User: A glutamine set among helical leucines marks this site on a lasso peptide biosynthesis PqqD family chaperone from Chloroflexota.

The target sequence is: MITLKSSVVYNSQHVVATEVDQDVVILNSQSGKYFGLDEVGARVWELVQTPQRVEDIVETIYNEYDVDKQQCQEDLTLLLEQLQESGLVQVL

My starting nanobody is: EVQLVESGGGLVQAGESLRLSCAASGSSGSYPTMGWYRQPPGKQREGVAAIMALGFKDYAESVKGRFAISKANAKNTVYLQMNSLRPEDTAVYYCKVEDSDDEYWGQGTQVTVSS

Predicted starting complex, target first:
């Protein structure tokens, strides 16, 4: 379970990512599945290229986008859980 | 009562395109996960594409680079752009939406790709 105090980073051993236009296309080489991120999600992907505490990700996105902070926190937590379930990020 | 209205299916030739749409009505809420599944003849239903939190998208390997999922922000409508269609894409396509407690399925729309 991911919380605001969790630290996350992308799975460098199993993940290959590339930018196409403004989108990020991601392959999990272990599962063979591929994924897409754009806009806010692509920015989150940039942030997790190095270890990040979830609350710091929330603050960064909140400061960069015109969004409600509570909604941002809920959306980002759910996104990170989905990325973890897809094998794209890990919790440290 | 949530109702899913699918459209855009049909008969096409290999290499052509179709665009499926699915609108969720009868609900005041949003659906954090929306997606498409398909059931080929004589096979089990399989996932095709999903759009999730903050536009995070997941695709089956078999449709890589050919299909694109998207949604219309305020309308609870999800789309599947299907390009470079192949006979093996022939299936009944089902829309699915999820909220925190429940999932909802459409009735399905037939896509038939002739060679």
């Amino acid at each position: 379970m991911i919380t605001l105090k969790s630290s996350v980073v992308y799975n460098s051993q199993h993940v290959v990512a590339t930018e196409v236009d403004q989108d990020v296309v991601i392959l999990n080489s272990q599962s063979g599945k591929y994924f897409g991120l754009d806009e806010v999600g692509a920015r989150v992907w940039e942030l997790v290229q190095t270890p990040q505490r979830v609350e710091d990700i929330v603050e960064t996105i909140y400061n960069e986008y015109d969004v409600d902070k509570q909604q941002c926190q809920e959306d980002l937590t759910l996104l990170l859980e989905q990325l973890q379930e897809s094998g794209l990020v890990q919790v440290l | 009562e949530v109702q899913l209205v699918e459209s855009g299916g049909g008969l096409v030739q290999a290499g052509e395109s179709l665009r499926l749409s699915c609108a969720a009505s009868g609900s005041s809420g949003s659906y954090p996960t929306m997606g498409w599944y398909r059931q080929p003849p004589g096979k089990q239903r399989e996932g095709v594409a999903a759009i999730m939190a903050l536009g995070f998208k997941d695709y089956a390997e078999s449709v890589k680079g050919r299909f694109a999922i998207s949604k219309a922000n305020a309308k609870n409508t999800v789309y599947l752009q299907m390009n470079s269609l192949r006979p093996e894409d022939t299936a009944v396509y089902y829309c699915k939406v999820e909220d925190s407690d429940d999932e909802y399925w459409g009735q399905g729309t037939q896509v038939t790709v002739s060679s």

How do they meet?

Model: Every structure and outcome here is computed, with no binding measurements behind it. Numbering each chain sequentially, binder CDR2 residues M52, A53, L54 and F56 lie against the target helix bearing that glutamine, Q82. Binder K57 and Y59 form backbone hydrogen bonds with target strand residues G36 and Y34.

User: With that as the template, does L54→Y/D58→H bind better or worse?

Model: Far worse, by prediction. Binder L54 rests against target D75, L76 and L79, while binder D58 forms a salt bridge with target K33. The variant cannot be placed reliably, and this round does not separate the replacements.

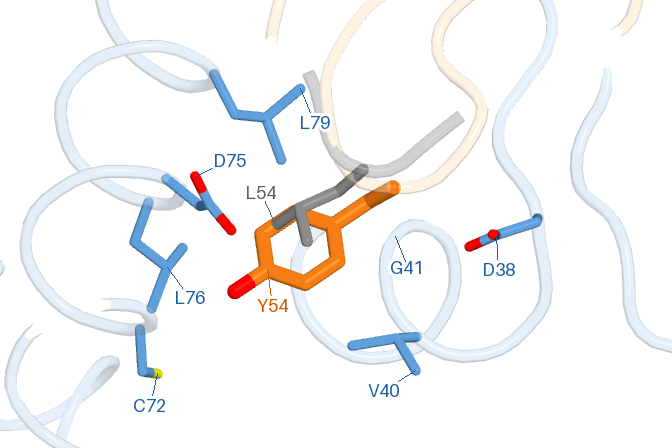
L54→Y, with the old side chain gray, the new one orange, and target residues including D75, L76 and L79 blue. Only one of the repeated predictions is pictured each time, with dashes for its possible hydrogen bonds; a bond that most other predictions lack is treated as absent in the text.

User: Is A53→K/L54→I expected to enhance or reduce affinity?

Model: It is expected to reduce it sharply. Binder A53 sits against target L78 and L79, where a long, charged lysine may fit poorly. With L54 also replaced and no dependable pose, that remains a guess.

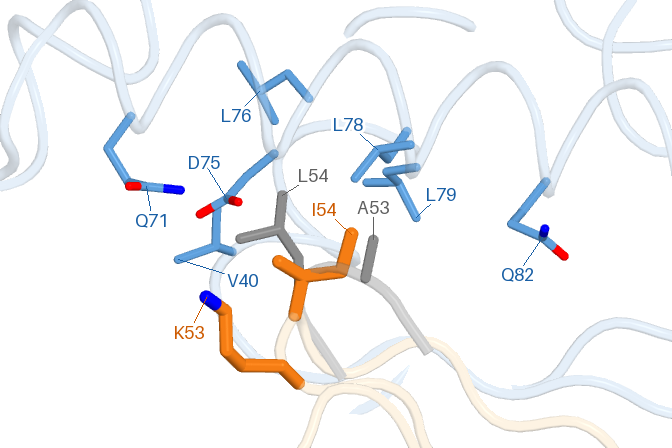
A53→K/L54→I beside target D75, L78, L79 and Q82.

User: Would you expect F56→G to loosen the hold?

Model: Yes, the predicted hold loosens greatly. The binder's ring nestles among target F35, L37, L79, Q82, L83 and L88. Glycine presumably leaves this largely hydrophobic pocket empty, though the variant's placement is uncertain.

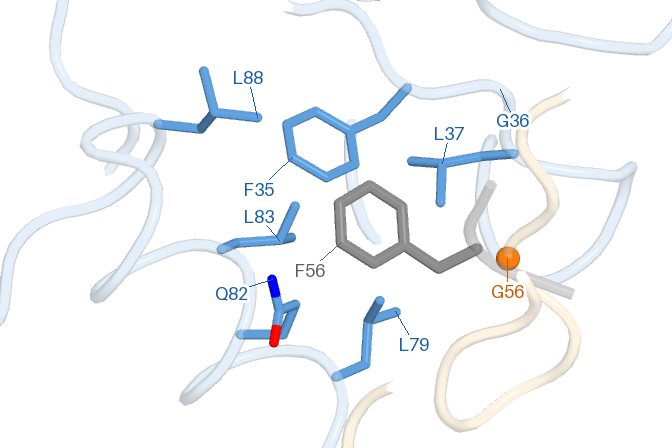
F56→G among target F35, L37, L79 and L83.

User: Is G55→R/F56→S tolerated without loss of affinity?

Model: No, much of the predicted affinity is lost. Binder G55 only grazes target G36 and D38. No trustworthy pose emerges; losing the neighbouring ring could suffice, but arginine may contribute.

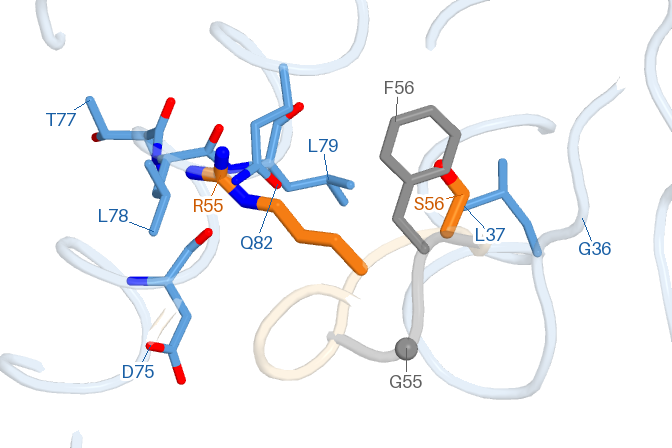
G55→R/F56→S laid onto the template's pose, near target G36, L37 and L79.

User: What is the effect of F56→R/Y59→V?

Model: Negative, and strongly so in the prediction. Arginine would bring charge into the target's greasy pocket, while valine could in principle keep the backbone bond to target Y34. The complex is too uncertain to confirm either idea.

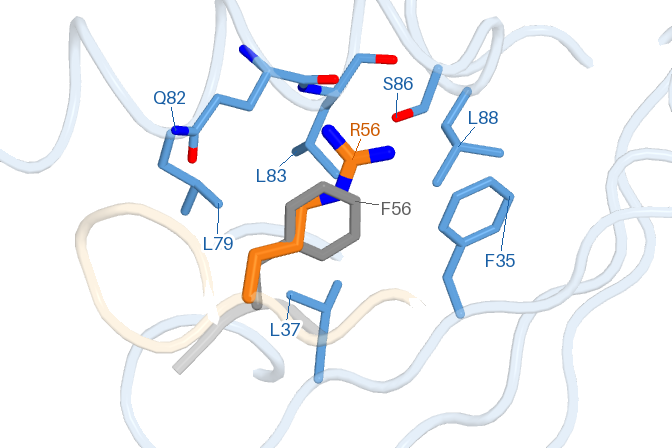
F56→R laid onto the template's pose, among target F35, L37, L83 and L88.

User: Does L54→I alone strengthen or weaken the complex?

Model: It greatly weakens the modelled complex, leaving no reliable pose. Isoleucine is hydrophobic too, but branches nearer the backbone, so shape may matter against target D75, L76 and L79.

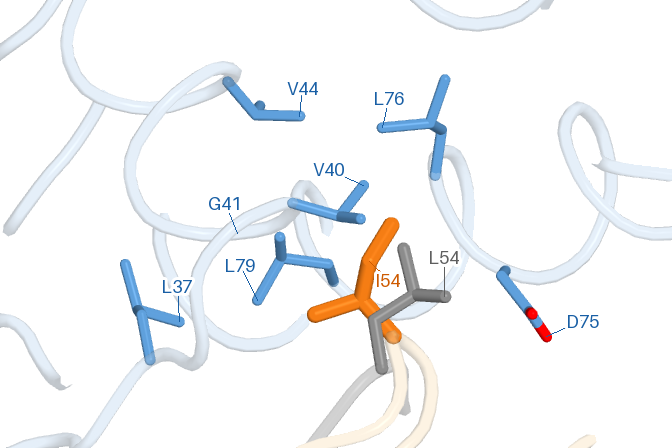
L54→I beside target V40, D75, L76 and L79.

User: I'm considering ordering L54→Y by itself. Is it better or worse than the template?

Model: Predicted binding is far worse, even with binder D58 intact. Without a credible placement, the contacts cannot explain why tyrosine fails to stand in for leucine on this template.

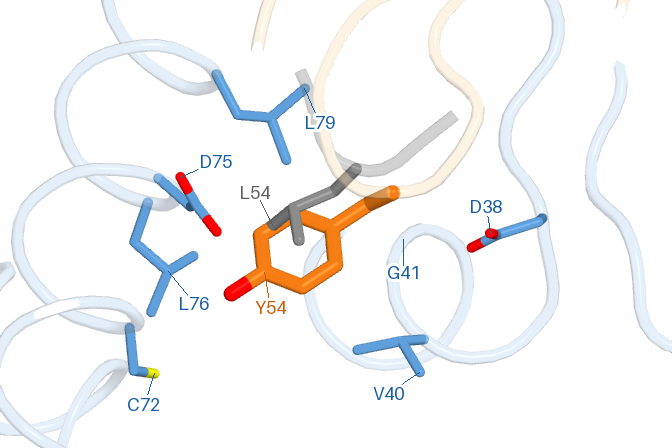
L54→Y near target V40, C72, D75 and L79.

User: Should L54→W/G55→P raise or lower affinity?

Model: It is expected to lower it steeply. Tryptophan adds bulk against the target helix, and proline restricts a flexible binder position. Either might disturb the loop, but its position is unresolved.

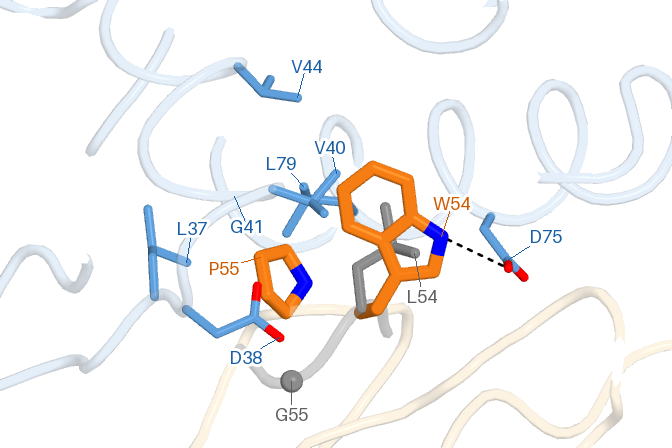
L54→W/G55→P near target L37, D38, D75 and L79.

User: Would A53→T/D58→E loosen the hold?

Model: No, the predicted hold tightens greatly, and this becomes the template. Binder T53 keeps alanine's contacts with target L78 and L79 and its backbone bond to Q82, adding a further hydrogen bond to Q82 and packing against D75. Binder E58 retains the salt bridge to target K33 and contact with F35, and now also lies against K33. Binder L54 loses touch with target L76.

Threonine's hydroxyl and methyl plausibly suit a glutamine among leucines, and glutamate's reach may suit the lysine, but neither replacement can be credited alone.

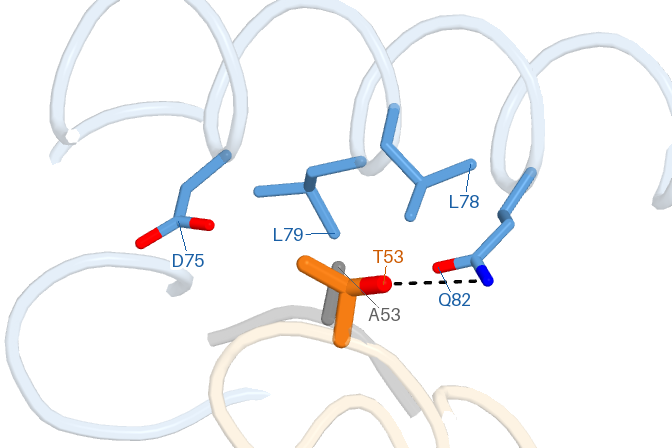
A53→T against target D75, L78, L79 and Q82.

User: Is L54→Y tolerated on this new template?

Model: Yes, with predicted affinity about unchanged, so the template keeps leucine. Tyrosine retains target D75 and L79 and adds V40 and L76, while binder T53 loses target L78. The same replacement is very costly in the starting design, suggesting that a better anchored loop can accommodate it.

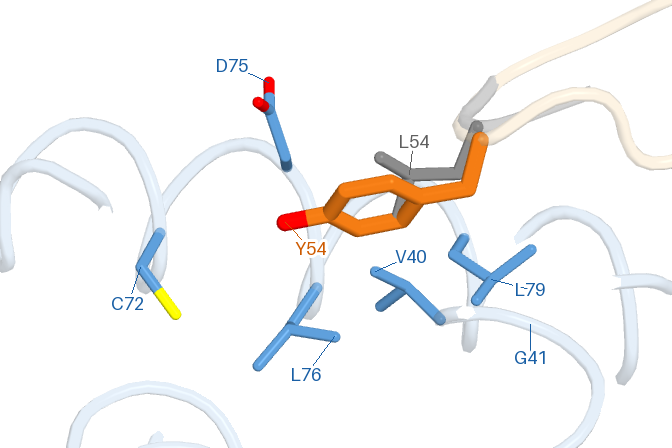
L54→Y against target V40, D75, L76 and L79.

User: What does E58→Y do to binding, briefly?

Model: The computed effect is strongly negative. Tyrosine still lies against target K33 and F35, and binder E61 gains contact with target Y34, but the salt bridge to K33 disappears. Packing apparently cannot substitute for that charge pairing.

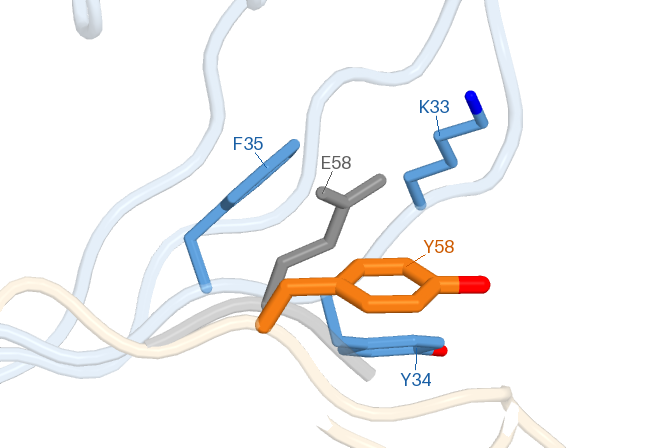
E58→Y beside target K33, Y34 and F35.

User: Does F56→S strengthen or weaken this complex?

Model: It weakens it severely in the prediction, and no convincing pose remains. Small, polar serine probably cannot replace the ring among target F35 and the leucines, even on the improved template.

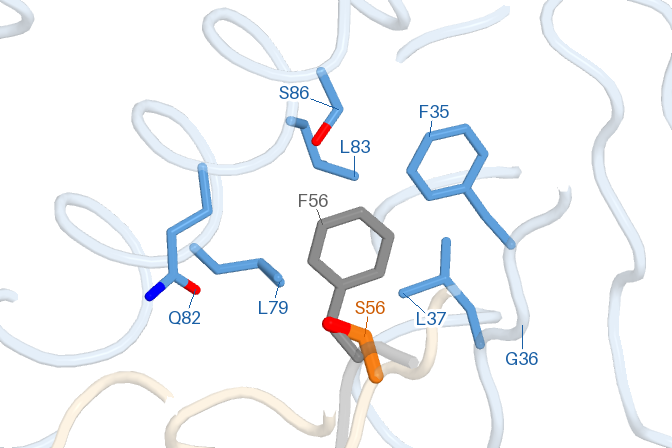
F56→S laid onto the template's pose, near target F35, L37, L79 and L83.

User: Would an L54→H/F56→I variant bind better or worse?

Model: It is predicted to bind far worse. Histidine brings polarity beside target L79, and isoleucine lacks the ring's broad face. The binder's placement is unclear, as is each replacement's share of the loss.

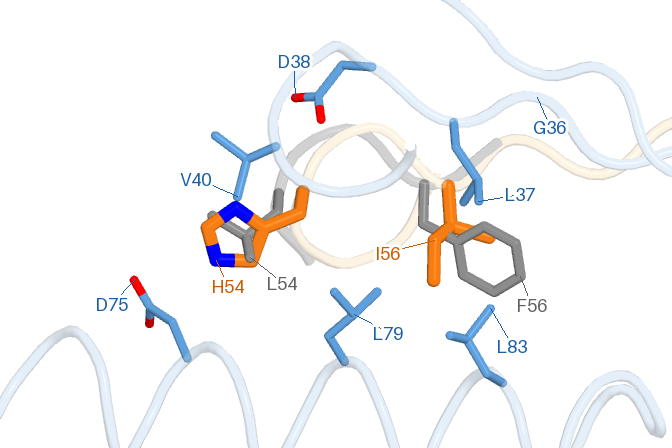
L54→H/F56→I near target L37, D75, L79 and L83.

User: Is Y59→D likely to enhance or reduce affinity?

Model: It is expected to reduce it. The backbone bond to target Y34 survives, but binder K57 loses its salt bridge with target D38. The side chain seems to matter even where the backbone makes the contact, though the contacts do not establish why.

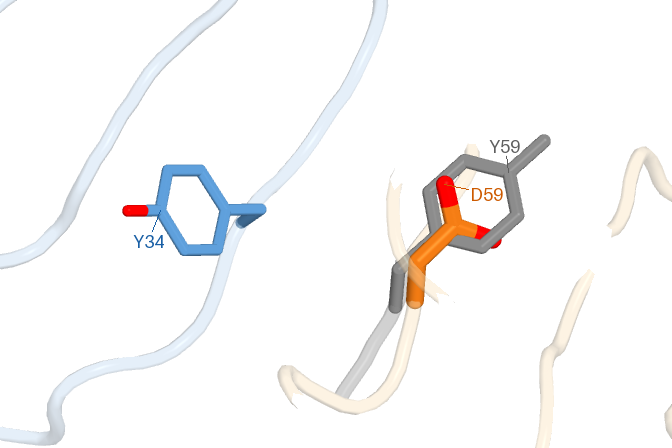
Y59→D beside target Y34.

User: Do you expect F56→V to loosen the binder's grip?

Model: Yes, the modelled grip loosens greatly. Valine reaches target L37 and L79 but loses F35, Q82, L83 and L88, and the salt bridge from binder K57 goes too. New contacts from binder T33, M52 and E61 to target Q82, F35 and Y34, respectively, do not compensate. Valine appears too small for the pocket.

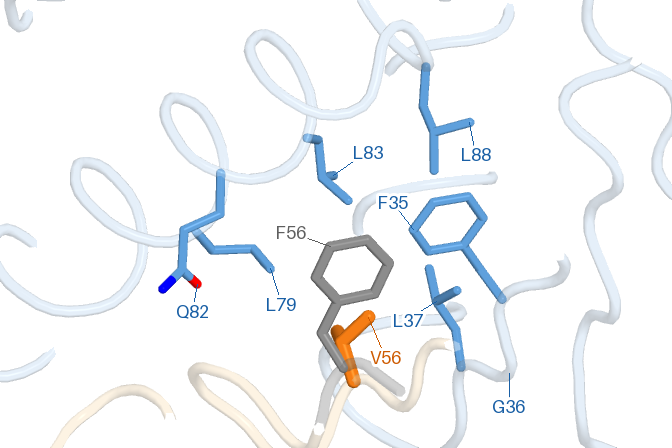
F56→V among target F35, L37, L79, L83 and L88.

User: Can the binder take G55→N without losing affinity?

Model: Yes, predicted affinity even improves, making this the template. Glycine only brushes target G36, and asparagine lightly meets G36 and D38. Binder E61 gains contact with target Y34, while binder K57 loses its bridge to target D38. Both shifts also occur in losing rounds, so the contacts do not explain the gain.

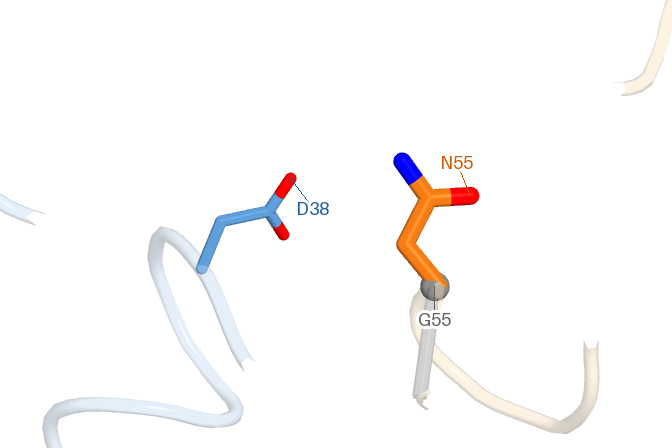
G55→N beside target D38.

User: Which design comes out best overall?

Model: The one carrying A53→T/G55→N/D58→E, with a confidently modelled interface and far better predicted binding than the start.

Its sequence is: EVQLVESGGGLVQAGESLRLSCAASGSSGSYPTMGWYRQPPGKQREGVAAIMTLNFKEYAESVKGRFAISKANAKNTVYLQMNSLRPEDTAVYYCKVEDSDDEYWGQGTQVTVSS

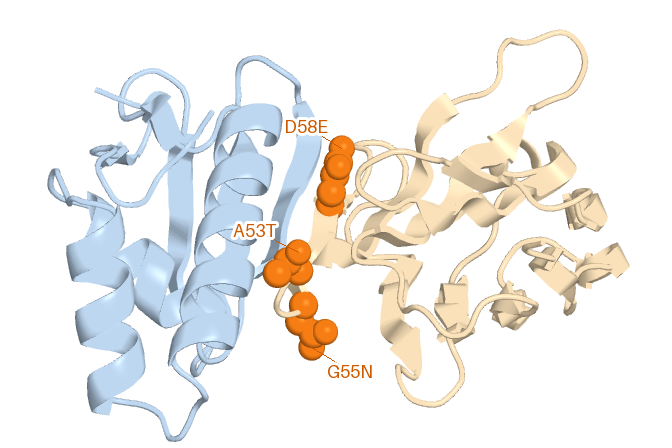
The whole complex, target pale blue and binder pale orange, with binder T53, N55 and E58 as orange spheres.

User: So what does this target want from a binder?

Model: The predictions favor phenylalanine at binder position 56, filling the pocket between the target's strand and helix. They favor threonine at 53, hydrogen bonding to target Q82, together with glutamate at 58, pairing with target K33. Leucine suits binder position 54, with tyrosine tolerated only in the background carrying that pair, and asparagine is preferred to glycine at 55. Binder K57 and Y59 hold the target strand through their backbones, while the salt bridge to target D38 appears dispensable.

They disfavor shrinking binder F56, trading the acid at 58 for tyrosine, putting aspartate at 59 and, at least in the starting design, isoleucine at 54.